# Tuning a nanobody against ComFB, change by change

The starting design is a 122-residue nanobody (VHH) with no reliably predicted way of sitting on its target, the competence protein ComFB from Piscirickettsiaceae. All structures and shifts in binding here are computed, and none has been checked by experiment.

Target sequence: MSDLESVHNFYEKKVFDEINDNYLKSGLTENQLADMACIALNRIPPKYIRYDIDMSFYMSGQEHHEVEERVKQAVKKAYKKIKKLDDVEE

Starting nanobody: QVQLAESGGGLVQAGGSLRLSCAASGRGVSPLAMGWFRQAPGKERDFVAGIEIKSGSTYYADSVKGRFTITRDNYKNTLYLQMDSLKPEDTAVYYCKGLYRNLVTGEIFNVWGQGTLVTVSS

Numbering runs sequentially along each chain, without an antibody scheme, and residues are the binder's unless marked as the target's. Each mutant is compared with the parent sequence, meaning the best design so far.

## K54F

K54 is in CDR2, with no partner we can assign. With K54F, the predicted association with the target seems to deteriorate. The mutant has no dependable pose either, so contacts can't explain why trading a charge for a ring hurts.

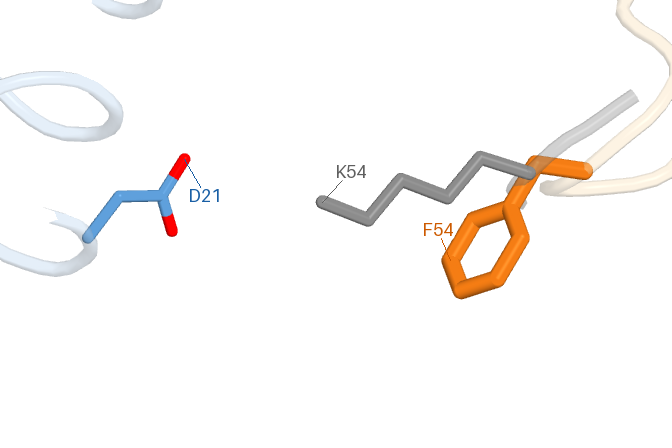
K54F near target D21, with the old side chain gray, the new one orange and target residues blue. Here and below, any dashes link polar atoms that lie close in one sampled model; the description keeps to bonds found in a majority of the models.

## Y59H+I108T

Y59 in CDR2 and I108 in CDR3, neither reliably placed, both become smaller and more polar. The modelled interaction with the target suffers. Docking stays uncertain, and the cost can't be pinned on either change.

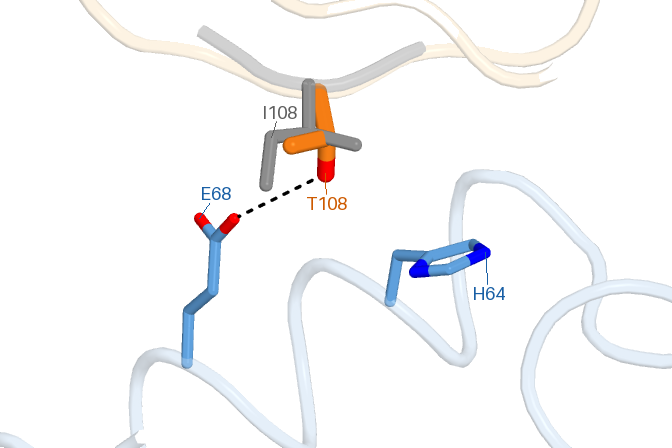
I108T with target H64 and E68, the old binder overlaid on the new pose.

## R101H

R101 is a CDR3 arginine whose contacts are unresolved. With histidine there, the nanobody is expected to bind less strongly. Losing reach and most of the positive charge may matter, but there is no firm geometry to check that against.

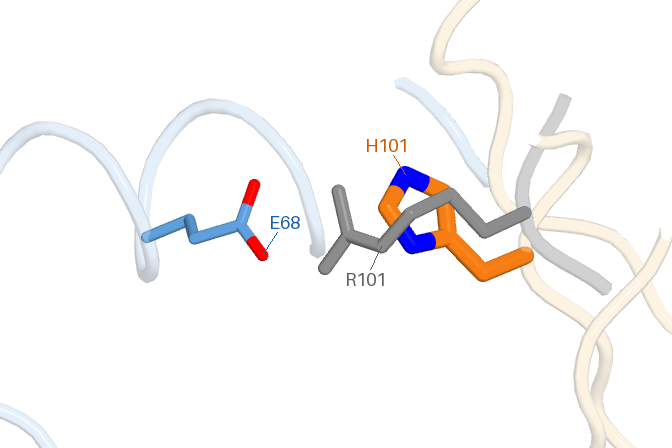
R101H with target E68.

## I108H

Here I108, still without defined neighbours, takes a polar ring. I108H weakens predicted binding. The complex remains too uncertain to say why.

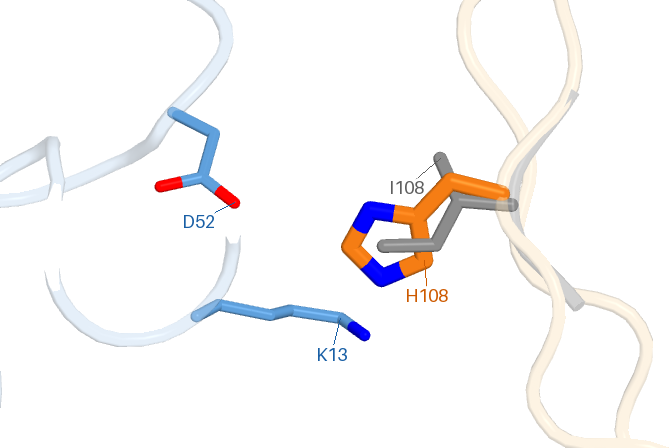
I108H with target K13 and D52, the old binder overlaid on the new pose.

## Y59M

The unplaced Y59 ring gives way to a flexible thioether. Y59M is likely a setback for computed binding. No trustworthy contacts emerge to account for it.

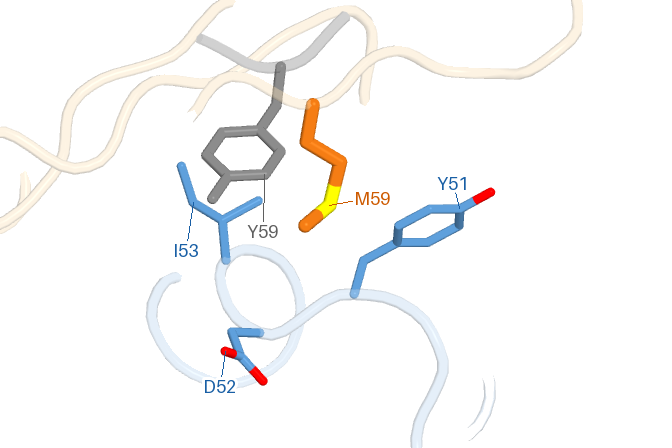
Y59M with target Y51, D52 and I53.

## A33R+Y59F

A33 in CDR1 gains a long cationic side chain while Y59 loses its hydroxyl; neither has established contacts. Modelling the pair suggests poorer binding. The pose is still unsettled, and either change could be responsible.

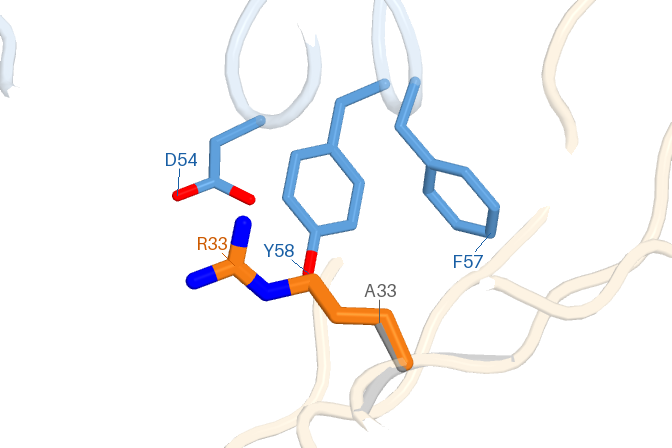
A33R with target D54, F57 and Y58, the old binder overlaid on the new pose.

## Y59L

Y59, its partners still unknown, becomes a branched aliphatic residue. With Y59L, the predicted association seems to hold, and the parent sequence stays. Without a credible pose, it is unclear why leucine is tolerated when methionine is not.

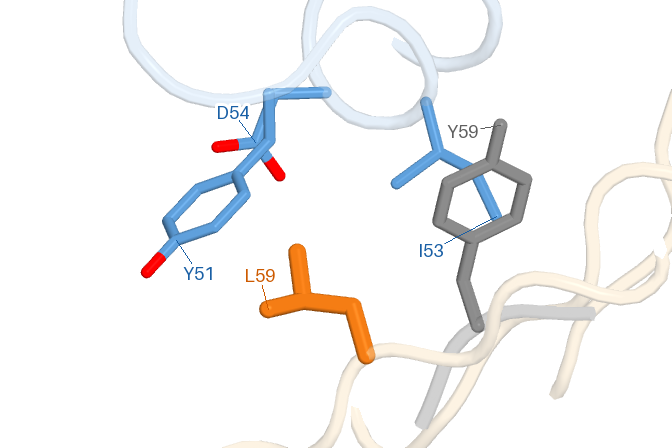
Y59L with target Y51, I53 and D54.

## E52Y+K97E

This pair removes the charge of E52 in CDR2 and reverses that of K97 in CDR3, both without assigned partners. The computed interaction suffers. Placement remains ambiguous, and the two effects can't be separated.

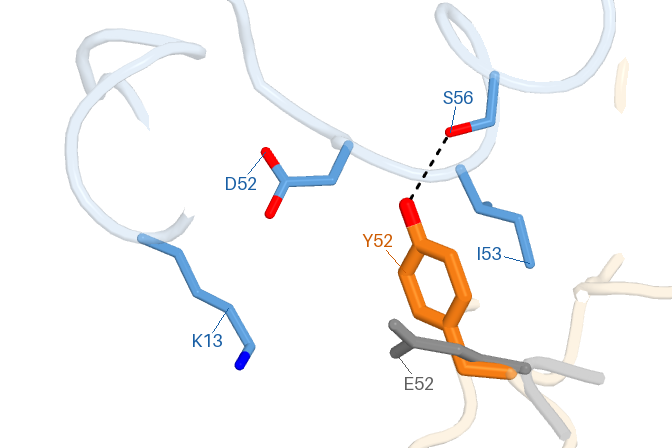
E52Y with target K13, D52, I53 and S56.

## S55D+N110H

S55 in CDR2 and N110 in CDR3 are neutral polar residues with no defined contacts. Given these two changes, the nanobody is predicted to bind far more strongly, and this mutant becomes the parent sequence.

There is now a well-defined pose. D55 rests against target K13 and forms a salt bridge with it, while H110 lies against target F57 and hydrogen-bonds to the backbone of target M59. A charge pair on one loop and a ring contact on another plausibly fix the orientation, though this mutant alone can't divide the credit.

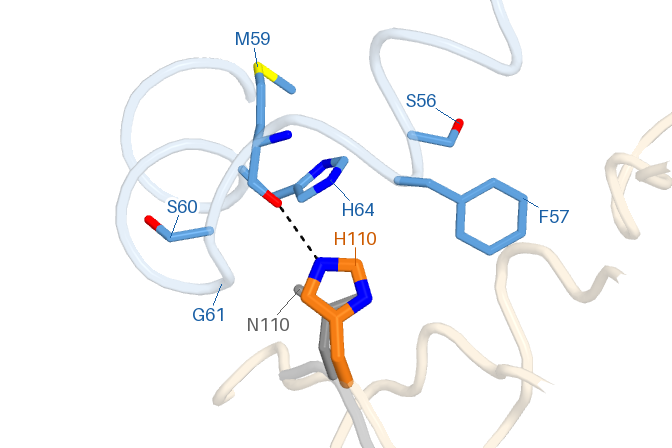
N110H with target S56, F57, M59, S60, G61 and H64.

## L99I+I108V

In CDR3, L99 touches target S56 and H64, and I108 touches target G61 and H64. L99I+I108V weakens predicted binding.

I99 meets target F57 instead, V108 keeps only target H64, and H110 loses its contact with target F57. Moving one branch point and shortening the other side chain probably spoils the loop's fit, conservative as both changes look.

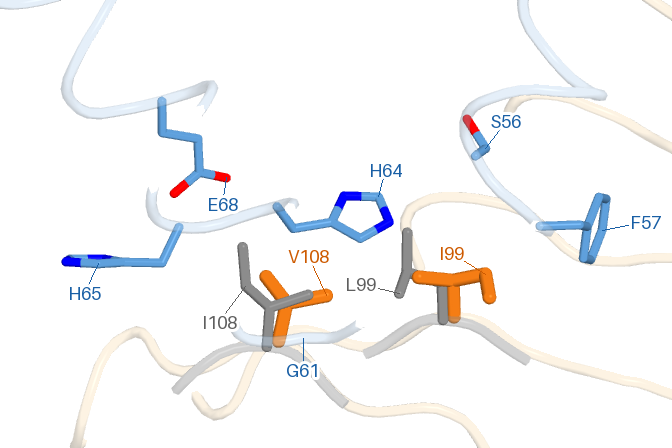
L99I+I108V with target S56, F57, G61, H64, H65 and E68.

## I108F

I108, lying against target G61 and H64, grows into an aromatic ring. I108F is likely an improvement in computed binding, and it is carried forward.

F108 keeps both neighbours and also reaches target H65 and E68, while the H110 hydrogen bond moves from the backbone of target M59 to that of target S56. Glycine leaves a helix face open, so target G61 probably makes room for a flat ring to lie across successive turns.

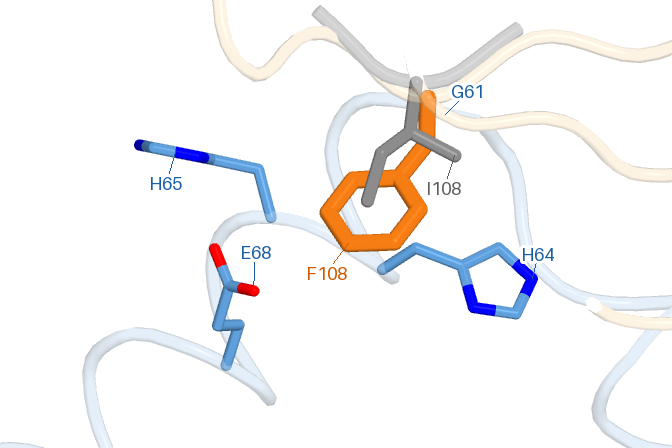
I108F with target G61, H64, H65 and E68.

## K97M

K97 lies against target F57, and methionine offers similar bulk without the charge. Modelling K97M suggests far poorer binding. The nanobody no longer docks in a dependable way, which implies that lysine's amino group matters and a greasy chain alone won't do.

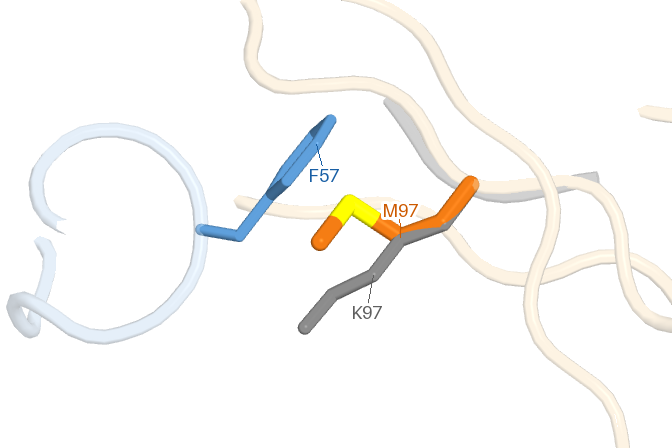
K97M with target F57.

## R101K

R101 now forms a salt bridge with target E68. With R101K, the predicted association seems to improve, so K101 joins the parent sequence.

Lysine makes the same bridge, so the contacts don't explain the gain. Taken with R101H, the result suggests that this position wants a full positive charge, with lysine's smaller head perhaps fitting more easily.

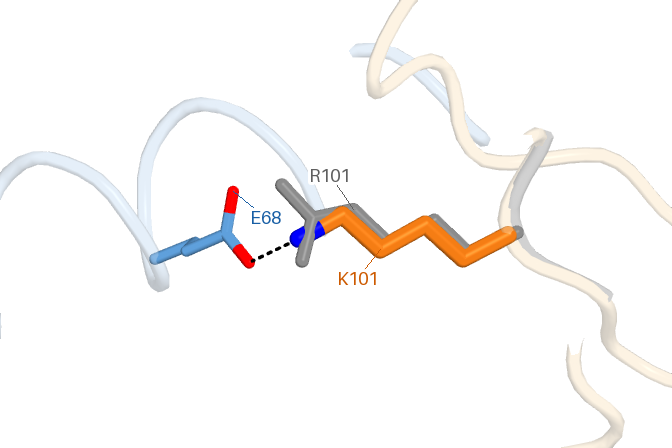
R101K with target E68.

## H110F

H110 touches target F57 and hydrogen-bonds to the backbone of target S56. The modelled interaction of the H110F mutant is essentially unaffected, and histidine stays.

F110 touches target F57 and S60 but can't make the side-chain hydrogen bond, and K97 loses its own bond to the backbone of target F57. Extra packing may offset those polar losses.

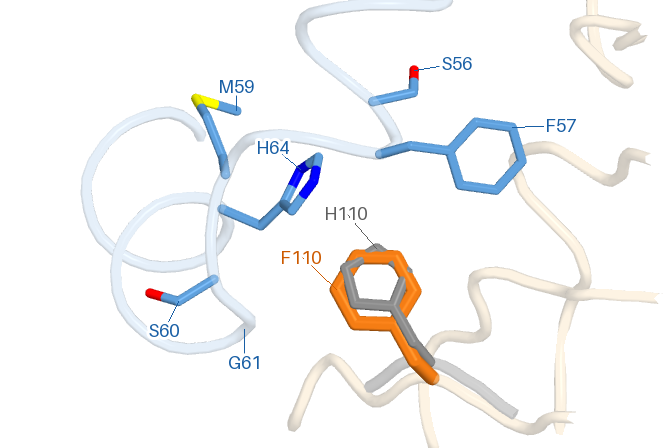
H110F with target S56, F57, M59, S60, G61 and H64.

## F108M

F108 spans target G61, H64, H65 and E68. With methionine in its place, the nanobody is expected to bind far less strongly.

M108 loses only target H65 from that set, which looks modest for so large a drop. A flexible chain probably can't reproduce the broad, rigid face of a ring, even when it reaches similar neighbours.

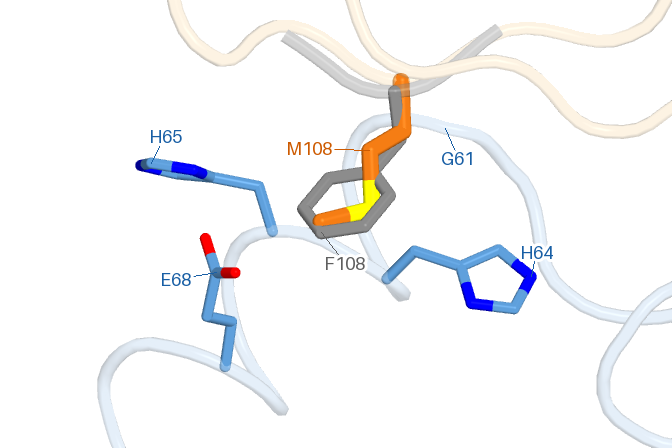
F108M with target G61, H64, H65 and E68.

## M34L

M34 in CDR1 only grazes target I53 and F57. M34L has no appreciable effect on predicted binding and is not kept. L34 is just as peripheral, which probably explains the tolerance. D55 also stops packing against target K13, at no evident cost.

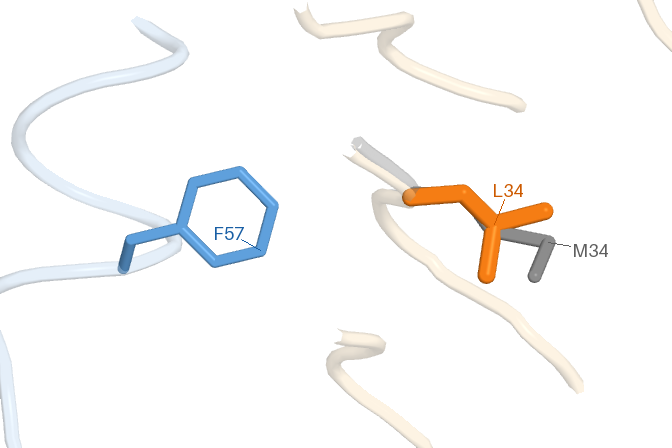
M34L with target F57.

## K97I+L99W

K97 lies against target F57 and hydrogen-bonds to its backbone, while L99 touches target S56 and H64. K97I+L99W is likely a major setback for computed binding.

The defined pose disappears. Isoleucine can't supply lysine's hydrogen bond, consistent with K97M, but tryptophan may also crowd the site, so neither takes the blame alone.

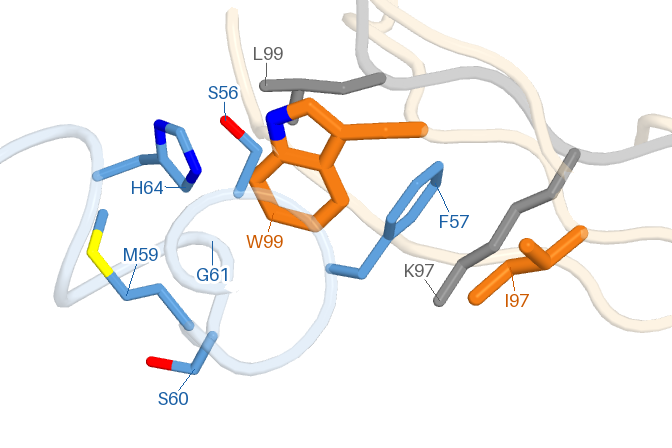
K97I+L99W with target S56, F57, M59, S60, G61 and H64.

## D55S

D55 touches target K13 and pairs with its charge; this change restores the starting serine. Modelling D55S suggests poorer binding.

S55 hardly reaches target K13. Nearby, E52 loses its contact with target I53 and its hydrogen bond to target S56, ending up close to the like-charged target D52. The reversion shows that aspartate contributes in its own right, perhaps by holding CDR2 in position through the salt bridge.

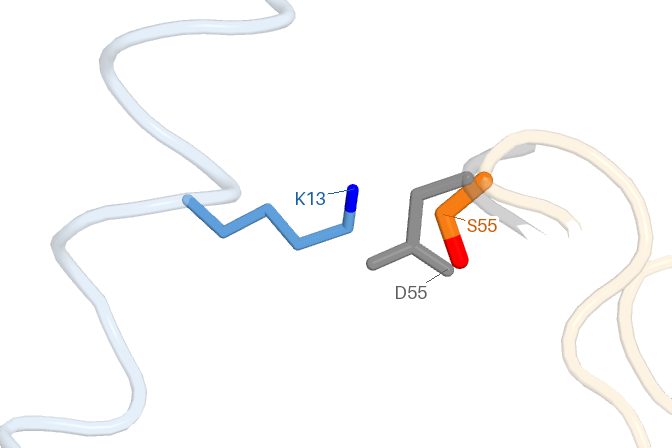
D55S with target K13.

## Y59W+F108V

Y59 sits against target Y51 and I53, and F108 covers target G61, H64, H65 and E68. The predicted interaction of this double mutant suffers badly.

W59 keeps the same partners, but V108 no longer reaches target H65 or E68. E52 loses its contacts with target I53 and S56, and the H110 hydrogen bond returns from the backbone of target S56 to that of target M59. Losing the ring at 108 is a plausible cause given F108M, although Y59W may contribute.

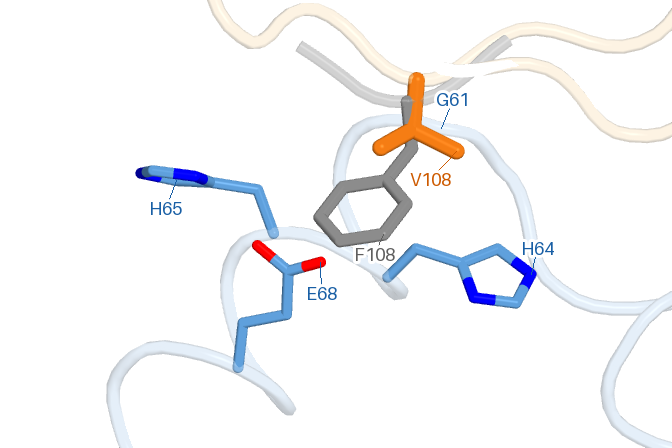
F108V with target G61, H64, H65 and E68.

## The resulting design and what ComFB wants

The best design is S55D+R101K+I108F+N110H. It has a confidently modelled interface and is predicted to bind far better than the start.

Final nanobody: QVQLAESGGGLVQAGGSLRLSCAASGRGVSPLAMGWFRQAPGKERDFVAGIEIKDGSTYYADSVKGRFTITRDNYKNTLYLQMDSLKPEDTAVYYCKGLYKNLVTGEFFHVWGQGTLVTVSS

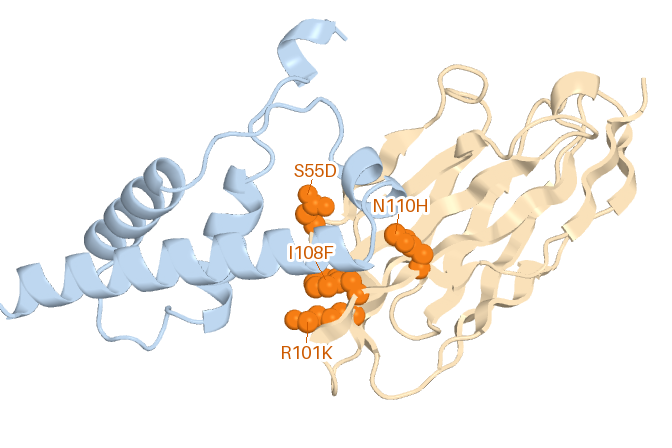
The whole final complex, with the target pale blue, the binder pale orange and side chains that differ from the start as orange spheres.

The predictions favor a binder that surrounds target I53 and F57 on this mostly helical site. Framework F37 meets target F57, framework F47 meets both, and Y59 covers target Y51 and I53. Position 97 appears to need lysine, which both packs against target F57 and bonds to its backbone. Position 110 accepts histidine or phenylalanine. Further along, the models favor leucine at 99 against target S56 and H64, and phenylalanine at 108 across the target helix from G61 to E68.

Around that core, they favor complementary charges: aspartate at 55 for target K13, lysine at 54 for target D21 and lysine at 101 for target E68, with E52 hydrogen-bonding to target S56. They argue against removing those charges, and most strongly against a hydrophobic replacement for K97 or a non-aromatic side chain in place of F108.